# Varying an antibody Fv against MbtH

Target, a bacterial MbtH protein: MSEDNTRYRVVVNHEEQYSIWPEDRELPPGWRDAGKTGLKDECLAYIHEVWTDMRPLSLRKRMERPEE

Starting antibody Fv: VH: EVQLVESGGGLVQPGGSLRLSCAASGFTLSDYWMNWVRQAPGKGLEWVGEILSKVNNYTTHYAESVKGRFTISRDDSKNSLYLQMNSLKTEDTAVYYCARNGIGLVLSEDDDQLKMPWGQGTTVTVSS VL: DIVMTQTPLSLSVTPGQPASISCKSSQSFLAEDGNAYLNWVLQKPGQSPQRLIYEASNRDSGVPDRFSGSGSGTDFTLKISRVEAEDVGVYYCMQDLDLWTFGQGTKLEIK

Co-folded model of the target and the binder:
Amino acid sequence: MSEDNTRYRVVVNHEEQYSIWPEDRELPPGWRDAGKTGLKDECLAYIHEVWTDMRPLSLRKRMERPEE
Amino acid sequence: EVQLVESGGGLVQPGGSLRLSCAASGFTLSDYWMNWVRQAPGKGLEWVGEILSKVNNYTTHYAESVKGRFTISRDDSKNSLYLQMNSLKTEDTAVYYCARNGIGLVLSEDDDQLKMPWGQGTTVTVSS
Amino acid sequence: DIVMTQTPLSLSVTPGQPASISCKSSQSFLAEDGNAYLNWVLQKPGQSPQRLIYEASNRDSGVPDRFSGSGSGTDFTLKISRVEAEDVGVYYCMQDLDLWTFGQGTKLEIK
Repeated sequence: MSEDNTRYRVVVNHEEQYSIWPEDRELPPGWRDAGKTGLKDECLAYIHEVWTDMRPLSLRKRMERPEE
Repeated sequence: EVQLVESGGGLVQPGGSLRLSCAASGFTLSDYWMNWVRQAPGKGLEWVGEILSKVNNYTTHYAESVKGRFTISRDDSKNSLYLQMNSLKTEDTAVYYCARNGIGLVLSEDDDQLKMPWGQGTTVTVSS
Repeated sequence: DIVMTQTPLSLSVTPGQPASISCKSSQSFLAEDGNAYLNWVLQKPGQSPQRLIYEASNRDSGVPDRFSGSGSGTDFTLKISRVEAEDVGVYYCMQDLDLWTFGQGTKLEIK
């Protein structure tokens, strides 16, 4: 039984952090479809390409505001 | 069955070097962000540094107190994390823990991704 | 940058009585969905640390329901409704929004 055959869906949370989830299951709470499916390595390669700022979205937005 | 086991602690003189290991089992280390935390005798917990996952290019960050002297690395073939400590000072004397961040690349229906396992610690003594 | 200040630093409690520990941060940890990047970690005597609470109010698996976390923004509280002998140890708040920062710790003892 090979992990190479398991298909995944790339998922993203509201903080723009990425993960993968088995394609044949309902999405976990708090995560939405990021529009990529495939084998594990294909999904991880996609994540590597698109998740370039690892800071949570909340932190990034806070850092963009003028100091009050 | 997620487990972390540190090793490699010992007695070393100031200015010396030591390499700590953290062996992971029950999960694929390269899919997770990992941290080193230390605790000096009688003192609180102090974050030492982190290494991000493989898809995040294993990016590292360090506390100012250790930057330039400590290096975090990993060996995927051994599912192991390392802390190379150079130019050791007496203030580096502590128990060193590895700990898993909750951010992982493979979600699970159990709460595995939410867990933050810590190892048992390994003691480093820097003394002349 | 981020400073975590715990009060009290030491607490002696009669078994069966409640306990409360405060953590104040120099910056807000509120996530976009209302959750916070605030954790509570317990280190029992002779043991390694273990997380009790994540995102301010969520108990980790296996943590008794007498532990509860609350708070938002910069002010957070850990409560133990009825302290038991096994609860002794040092409690740390910890932020994980921007790297990790620990509070000074609060030592809980049984009186």

Binder residues carry H: for the heavy chain or L: for the light, numbered sequentially along each chain; target residues have no prefix. All structures and effects on binding were computed, not measured.

At the start, CDR-H3 lay along the target strand S19–W21, held by backbone hydrogen bonds and nonpolar packing. CDR-H1 and CDR-H2 covered W51, M54 and the helix bearing K40, L44 and H48. The light chain met loop residues H14 and E15 and the stretch from P56 to R62. Each variant was built on and compared with the baseline, the best design up to that point.

## H:D31A

H:D31A was predicted to underperform the starting design, which remained the baseline. The aspartate had formed a salt bridge with K40, something alanine cannot do. That loss may explain the result, though the variant could not be placed reliably on the target.

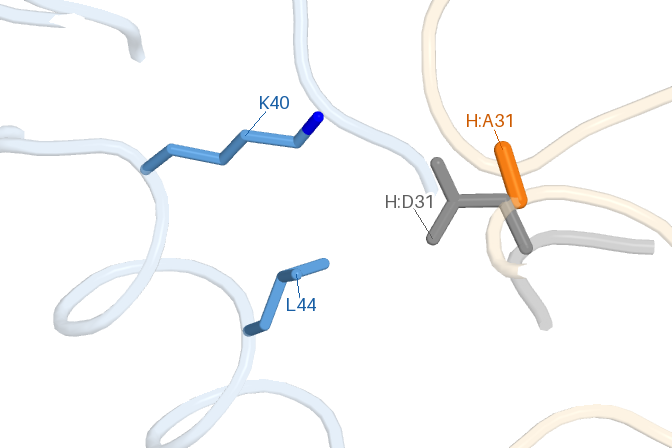
H:D31A beside K40 and L44, with the old side chain gray, the new one orange and target residues blue. In every panel, a dashed line is a polar contact in that particular model; the description keeps to bonds found in a majority of the models.

## H:L52Y + L:L97Y

The outcome of H:L52Y + L:L97Y was a large gain in predicted binding, and the pair entered the baseline. H:Y52 rested against M54, as leucine had. In CDR-L3, L:Y97 kept leucine's contacts with P56 and L59, added packing against S58, and hydrogen-bonded to S58 and the L59 backbone. Tyrosine offers both a broad ring and a hydroxyl, but this variant could not show which position benefited.

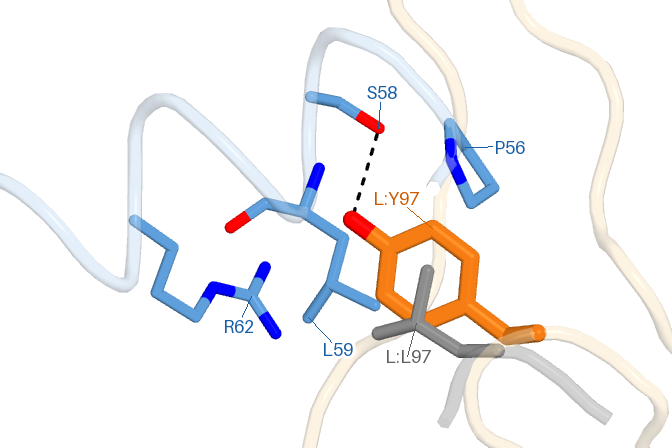
L:L97Y with P56, S58, L59 and R62.

## H:Y52T + L:Y37R

As I read the prediction, H:Y52T + L:Y37R was a loss for binding, so the baseline stood. Threonine still met M54, now joined by H:T59. L:Y37 had hydrogen-bonded to Q17 and leaned on P56, whereas arginine only grazed Q17; L:Y97 also lost its packing against S58. Removing either aromatic ring could have been responsible.

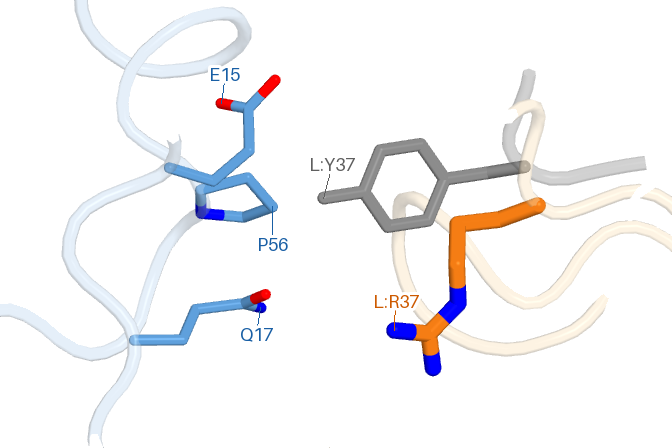
L:Y37R near E15, Q17 and P56.

## H:N57T + L:S28D

After H:N57T + L:S28D, the binder was expected to bind more loosely, and neither change was kept. Both residues at H:57 only brushed H48, and the backbone hydrogen bond from L:28 to R62 survived. The contacts did not explain the decline.

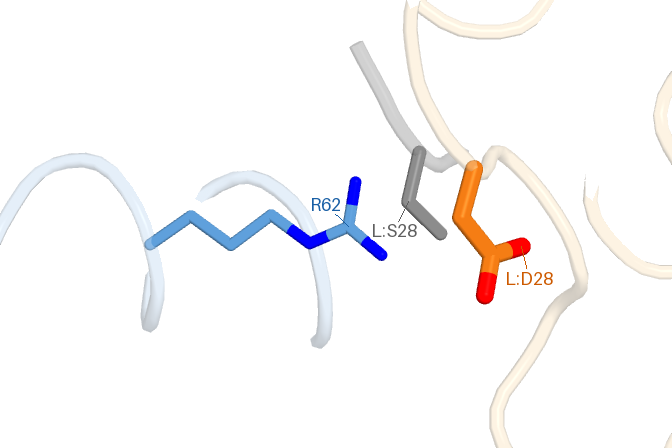
L:S28D beside R62.

## H:L107F + L:A31Y

H:L107F + L:A31Y fell short of the baseline in predicted binding and was dropped. Phenylalanine retained leucine's contacts with S19, W21 and W31 and its backbone bond to I20, while also reaching P28. L:Y31 added S58 to alanine's contact with E15. Touching more of the target did not help, perhaps because one of the larger rings fitted awkwardly.

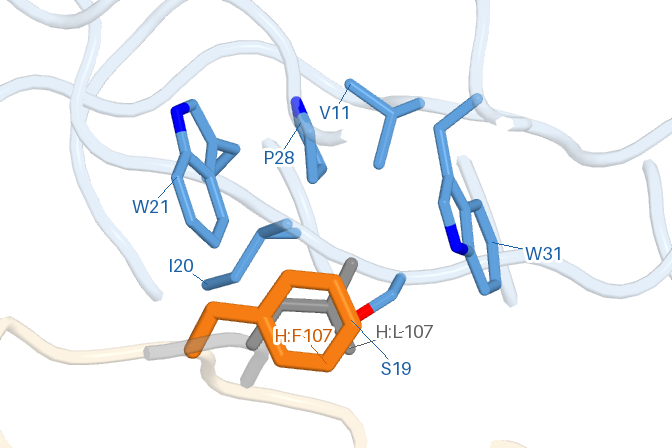
H:L107F among S19, I20, W21, P28 and W31.

## H:L105H + L:D33R

The result of H:L105H + L:D33R was a large loss of predicted binding, leaving the baseline unchanged. H:L105 had touched L44 and paired its backbone with I20, while L:D33 lay against H14, near the like charge of E15. No trustworthy complex emerged. A polar histidine may suit L44 poorly, or arginine may be too bulky despite a charge that complements E15.

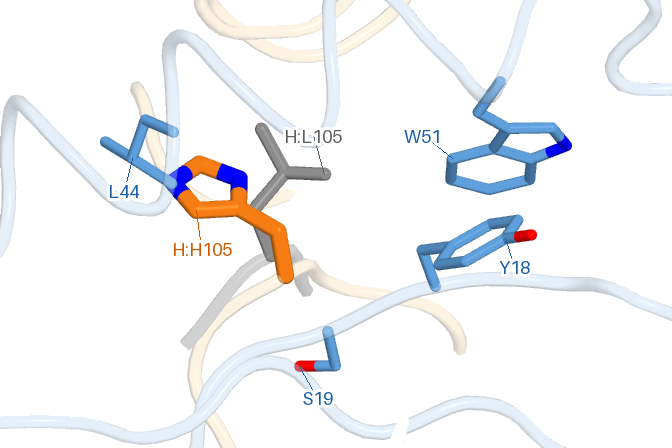
H:L105H with Y18, S19, L44 and W51.

## H:V106L + L:Y97Q

On my reading, H:V106L + L:Y97Q was a gain for modelled binding, and it became the baseline. Glutamine gave up packing on P56 and the bond to the L59 backbone, but stayed against L59 and hydrogen-bonded to both S58 and R62, as suits a flexible amide.

CDR-H3 also shifted. Where valine had simply touched I20, H:L106 made backbone bonds to S19 and I20 and nestled against S19, W21 and W31. H:L105 and H:L107 lost their backbone bonds to I20, while H:L107 gained packing with Y8 and I20, and H:N56 with W51. Either change might have supplied the gain.

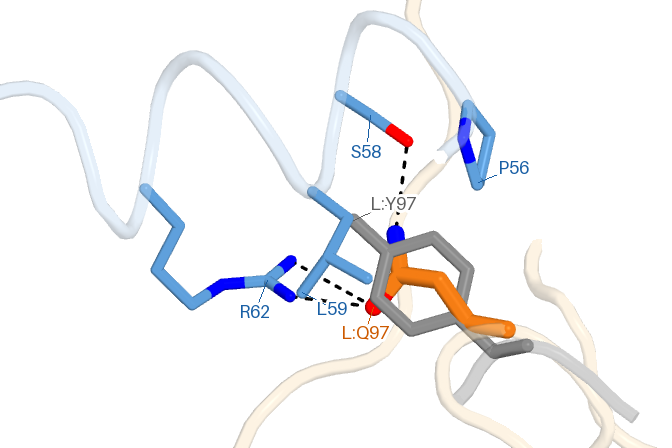
L:Y97Q with P56, S58, L59 and R62.

## H:N56I + L:Q27E

With H:N56I + L:Q27E, the binder was predicted to bind far more loosely, and the pair was discarded. H:N56 had sat against W51 and M54, while L:Q27 scarcely reached R62. Branched isoleucine may have fitted badly, but with two changes and no dependable pose, the cause stayed open.

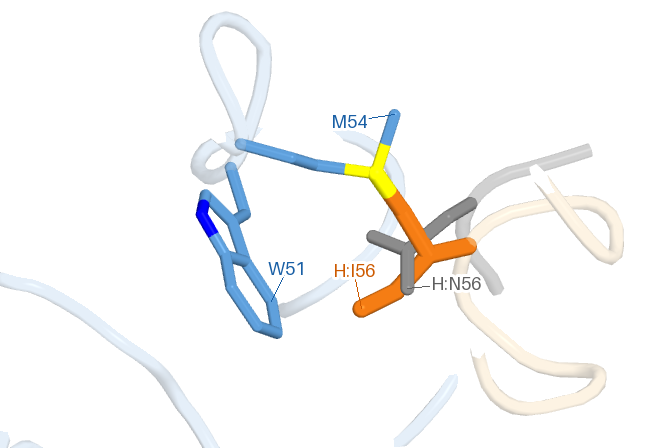
H:N56I beside W51 and M54.

## H:L106S + L:F29W

H:L106S + L:F29W roughly matched the baseline in predicted binding and was not adopted. Serine touched only I20, giving up leucine's wider contacts, but H:L105 regained backbone bonds to S19 and I20, and H:L107 returned to S19. The loop's rearrangement may have compensated for the smaller side chain. At L:29, both rings merely skimmed R62.

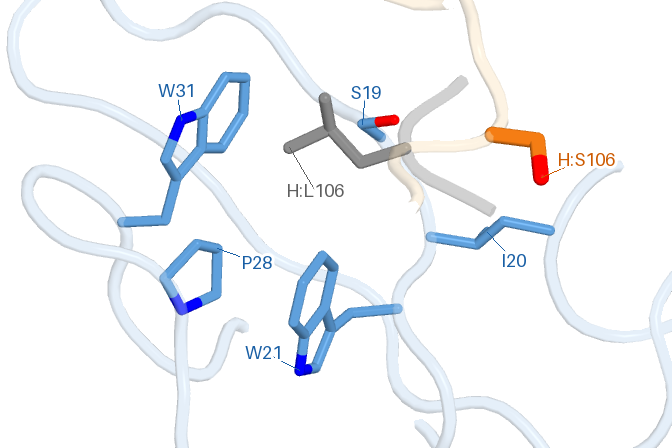
H:L106S among S19, I20, W21 and W31.

## H:V55S + L:Q97Y

The outcome of H:V55S + L:Q97Y was a large loss of computed binding, and the baseline held. H:V55 had fitted against L44 and I47, a nonpolar helix face that the small, polar serine hardly reached. Tyrosine at L:97 recovered P56 and the L59 backbone bond but lacked glutamine's bond to R62. Both changes were plausible causes.

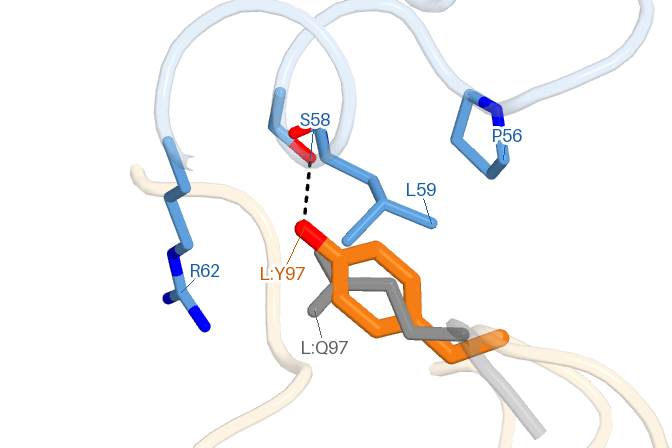
L:Q97Y near P56, S58, L59 and R62.

## L:Q97Y

As I saw it, L:Q97Y alone was a large loss for predicted binding, so glutamine stayed. Tyrosine again packed more widely but missed R62. The heavy chain also lost contacts: H:N56 with W51, H:G104 with S19, and H:L105 with L44. The rigid ring may have altered how the whole Fv sat. Since this change sufficed for a large loss, the preceding variant said little about H:V55S.

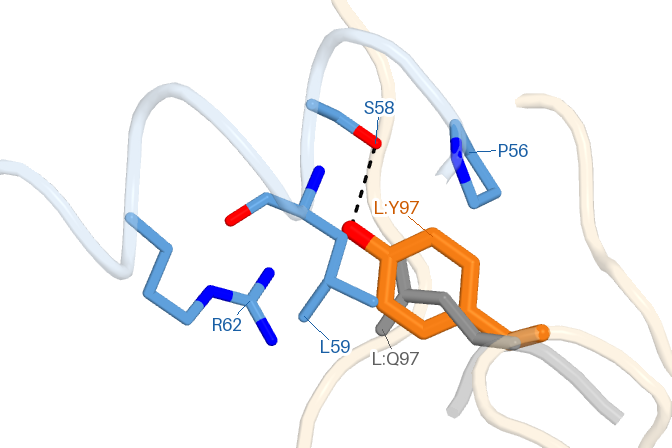
L:Q97Y beside P56, S58, L59 and R62.

## L:D98G

After L:D98G, the binder was expected to hold far more loosely, and aspartate was retained. It had rested against L59; the glycine variant had no reliable placement. Glycine removes the side chain and frees the backbone, which may have unsettled CDR-L3 next to L:Q97.

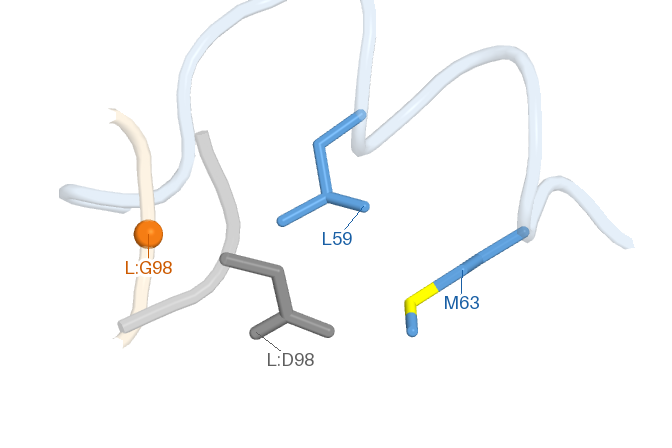
L:D98G near L59 and M63, with the variant laid onto the earlier design's pose.

## H:N56I + L:E32P

H:N56I + L:E32P was predicted to perform far below the baseline and was set aside. Its pose was uncertain, so only the old contacts offered clues. L:E32 had touched H14, E15, L57, S58 and K61, with a backbone hydrogen bond to E15 and a salt bridge to K61. Proline has neither a charge nor a backbone NH. However, H:N56I, beside W51 and M54, could also have contributed.

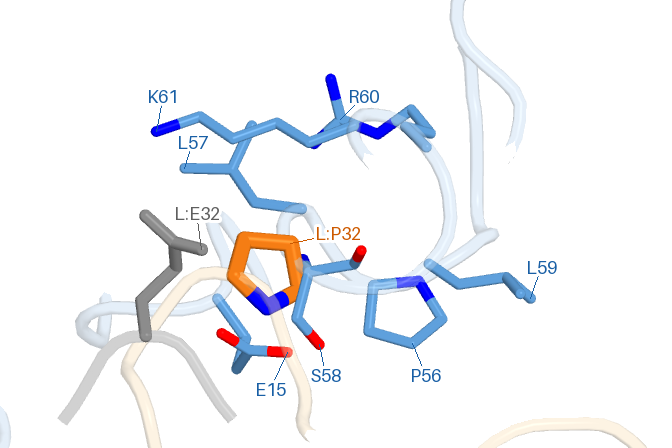
L:E32P near E15, L57, S58 and K61, superimposed on the earlier design's pose.

## H:L106V

H:L106V brought a gain in predicted binding and gave the new baseline. Valine touched only I20, but H:L105 and H:L107 both recovered their backbone bonds to that residue, and H:L107 traded packing with Y8 and I20 for S19. Valine favors an extended backbone, which may support this strand pairing. The result also pointed to L:Y97Q as the helpful half of H:V106L + L:Y97Q.

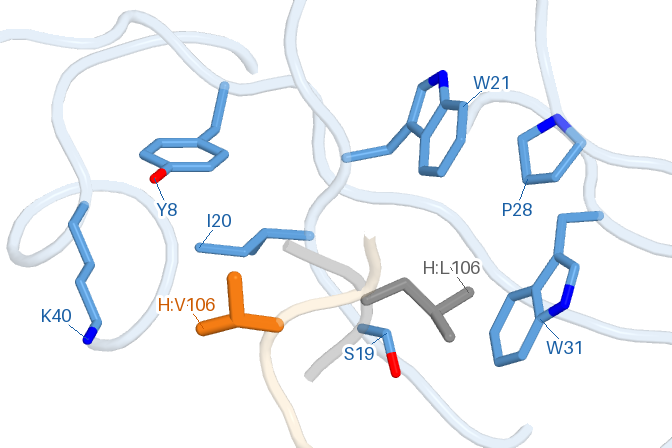
H:L106V among Y8, S19, I20, W21 and W31.

## L:E32S

I read L:E32S as a large loss for modelled binding, and glutamate remained. The variant could not be positioned with confidence. Serine is short and neutral, so it presumably lost the K61 salt bridge and much of the surrounding packing. Those interactions seemed to outweigh glutamate's closeness to the negative E15.

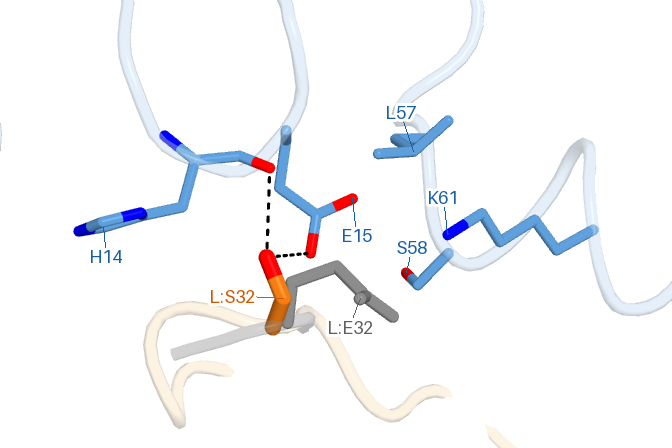
L:E32S with H14, E15, L57, S58 and K61.

## H:Y52L

Following H:Y52L, predicted binding was far weaker, so tyrosine was kept. Its ring had lain against M54, and the variant yielded no convincing pose. Leucine had also reached M54 in the starting design, so contact alone seemed insufficient. An aromatic face may be a better partner for methionine's sulfur.

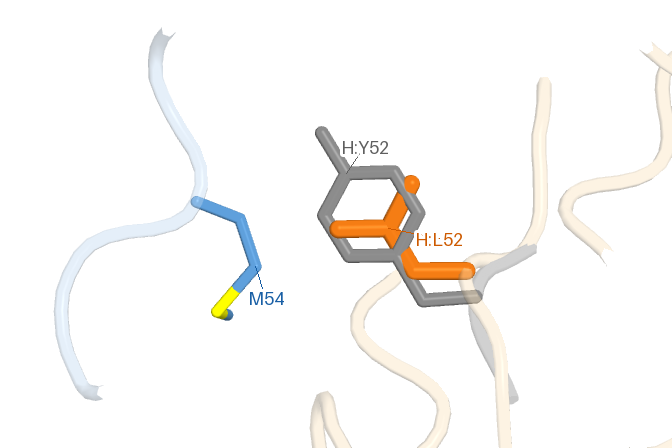
H:Y52L beside M54, with the variant overlaid on the earlier design's pose.

## H:N57L + H:E109V

H:N57L + H:E109V greatly underperformed the baseline in the prediction and was not carried forward. H:N57 had by now formed a hydrogen bond to H48, which leucine replaced with simple packing. H:V109 kept glutamate's contact with W21 and added R25, but removed a negative charge near that arginine. Either loss of polarity may have mattered.

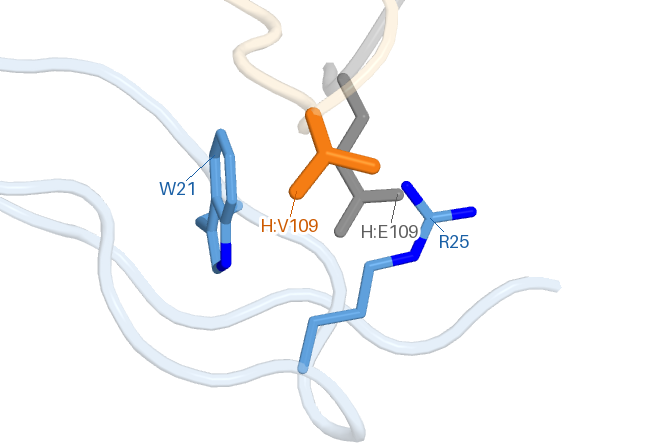
H:E109V beside W21 and R25.

## H:S108D

The outcome of H:S108D was a loss of predicted binding, and serine stayed. Both side chains made only glancing contact with W21, so the contacts offered no clear explanation.

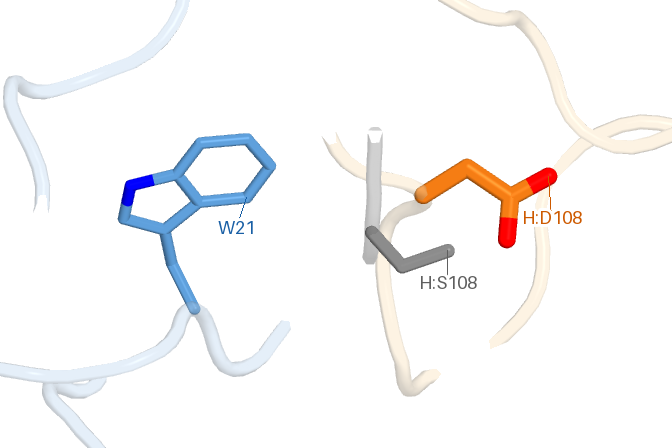
H:S108D beside W21.

## The best design overall

The best design was the baseline reached with H:L106V: VH: EVQLVESGGGLVQPGGSLRLSCAASGFTLSDYWMNWVRQAPGKGLEWVGEIYSKVNNYTTHYAESVKGRFTISRDDSKNSLYLQMNSLKTEDTAVYYCARNGIGLVLSEDDDQLKMPWGQGTTVTVSS VL: DIVMTQTPLSLSVTPGQPASISCKSSQSFLAEDGNAYLNWVLQKPGQSPQRLIYEASNRDSGVPDRFSGSGSGTDFTLKISRVEAEDVGVYYCMQDQDLWTFGQGTKLEIK

It differed from the start only by H:L52Y + L:L97Q. Its predicted binding was far better, and the modelled interface was moderately confident.

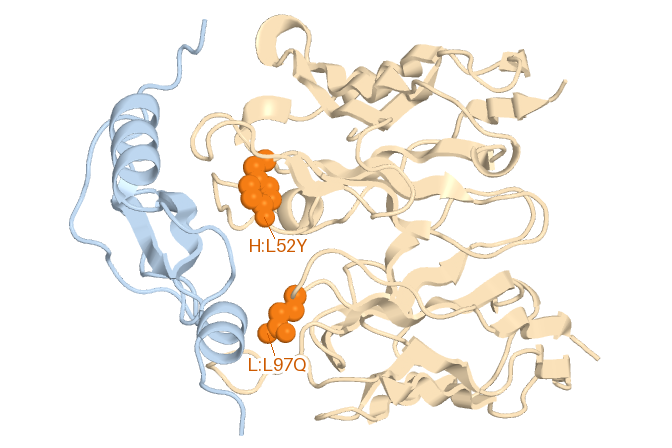
The whole final complex, with the target pale blue, the binder pale orange and side chains that differ from the start as orange spheres.

## What this target wants from a binder

On the heavy chain, the predictions favored an aromatic tyrosine at H:52 against M54 and an acidic H:31 facing K40. They preferred a compact valine at H:106, flanked by leucines whose backbones paired with I20. On the light chain, they favored glutamate at L:32 reaching K61, a flexible amide at L:97 bonding to S58 and R62, and aspartate at L:98 against L59.

Single changes argued against alanine at H:31, leucine at H:52 or H:106, aspartate at H:108, serine at L:32, glycine at L:98, and tyrosine in place of L:Q97. Paired changes cast less certain doubt on isoleucine at H:56, histidine at H:105, arginine in CDR-L1 and larger rings at H:107 or L:31. Overall, the predictions favored preserving strand pairing and well-placed polar partners over simply touching more of the target.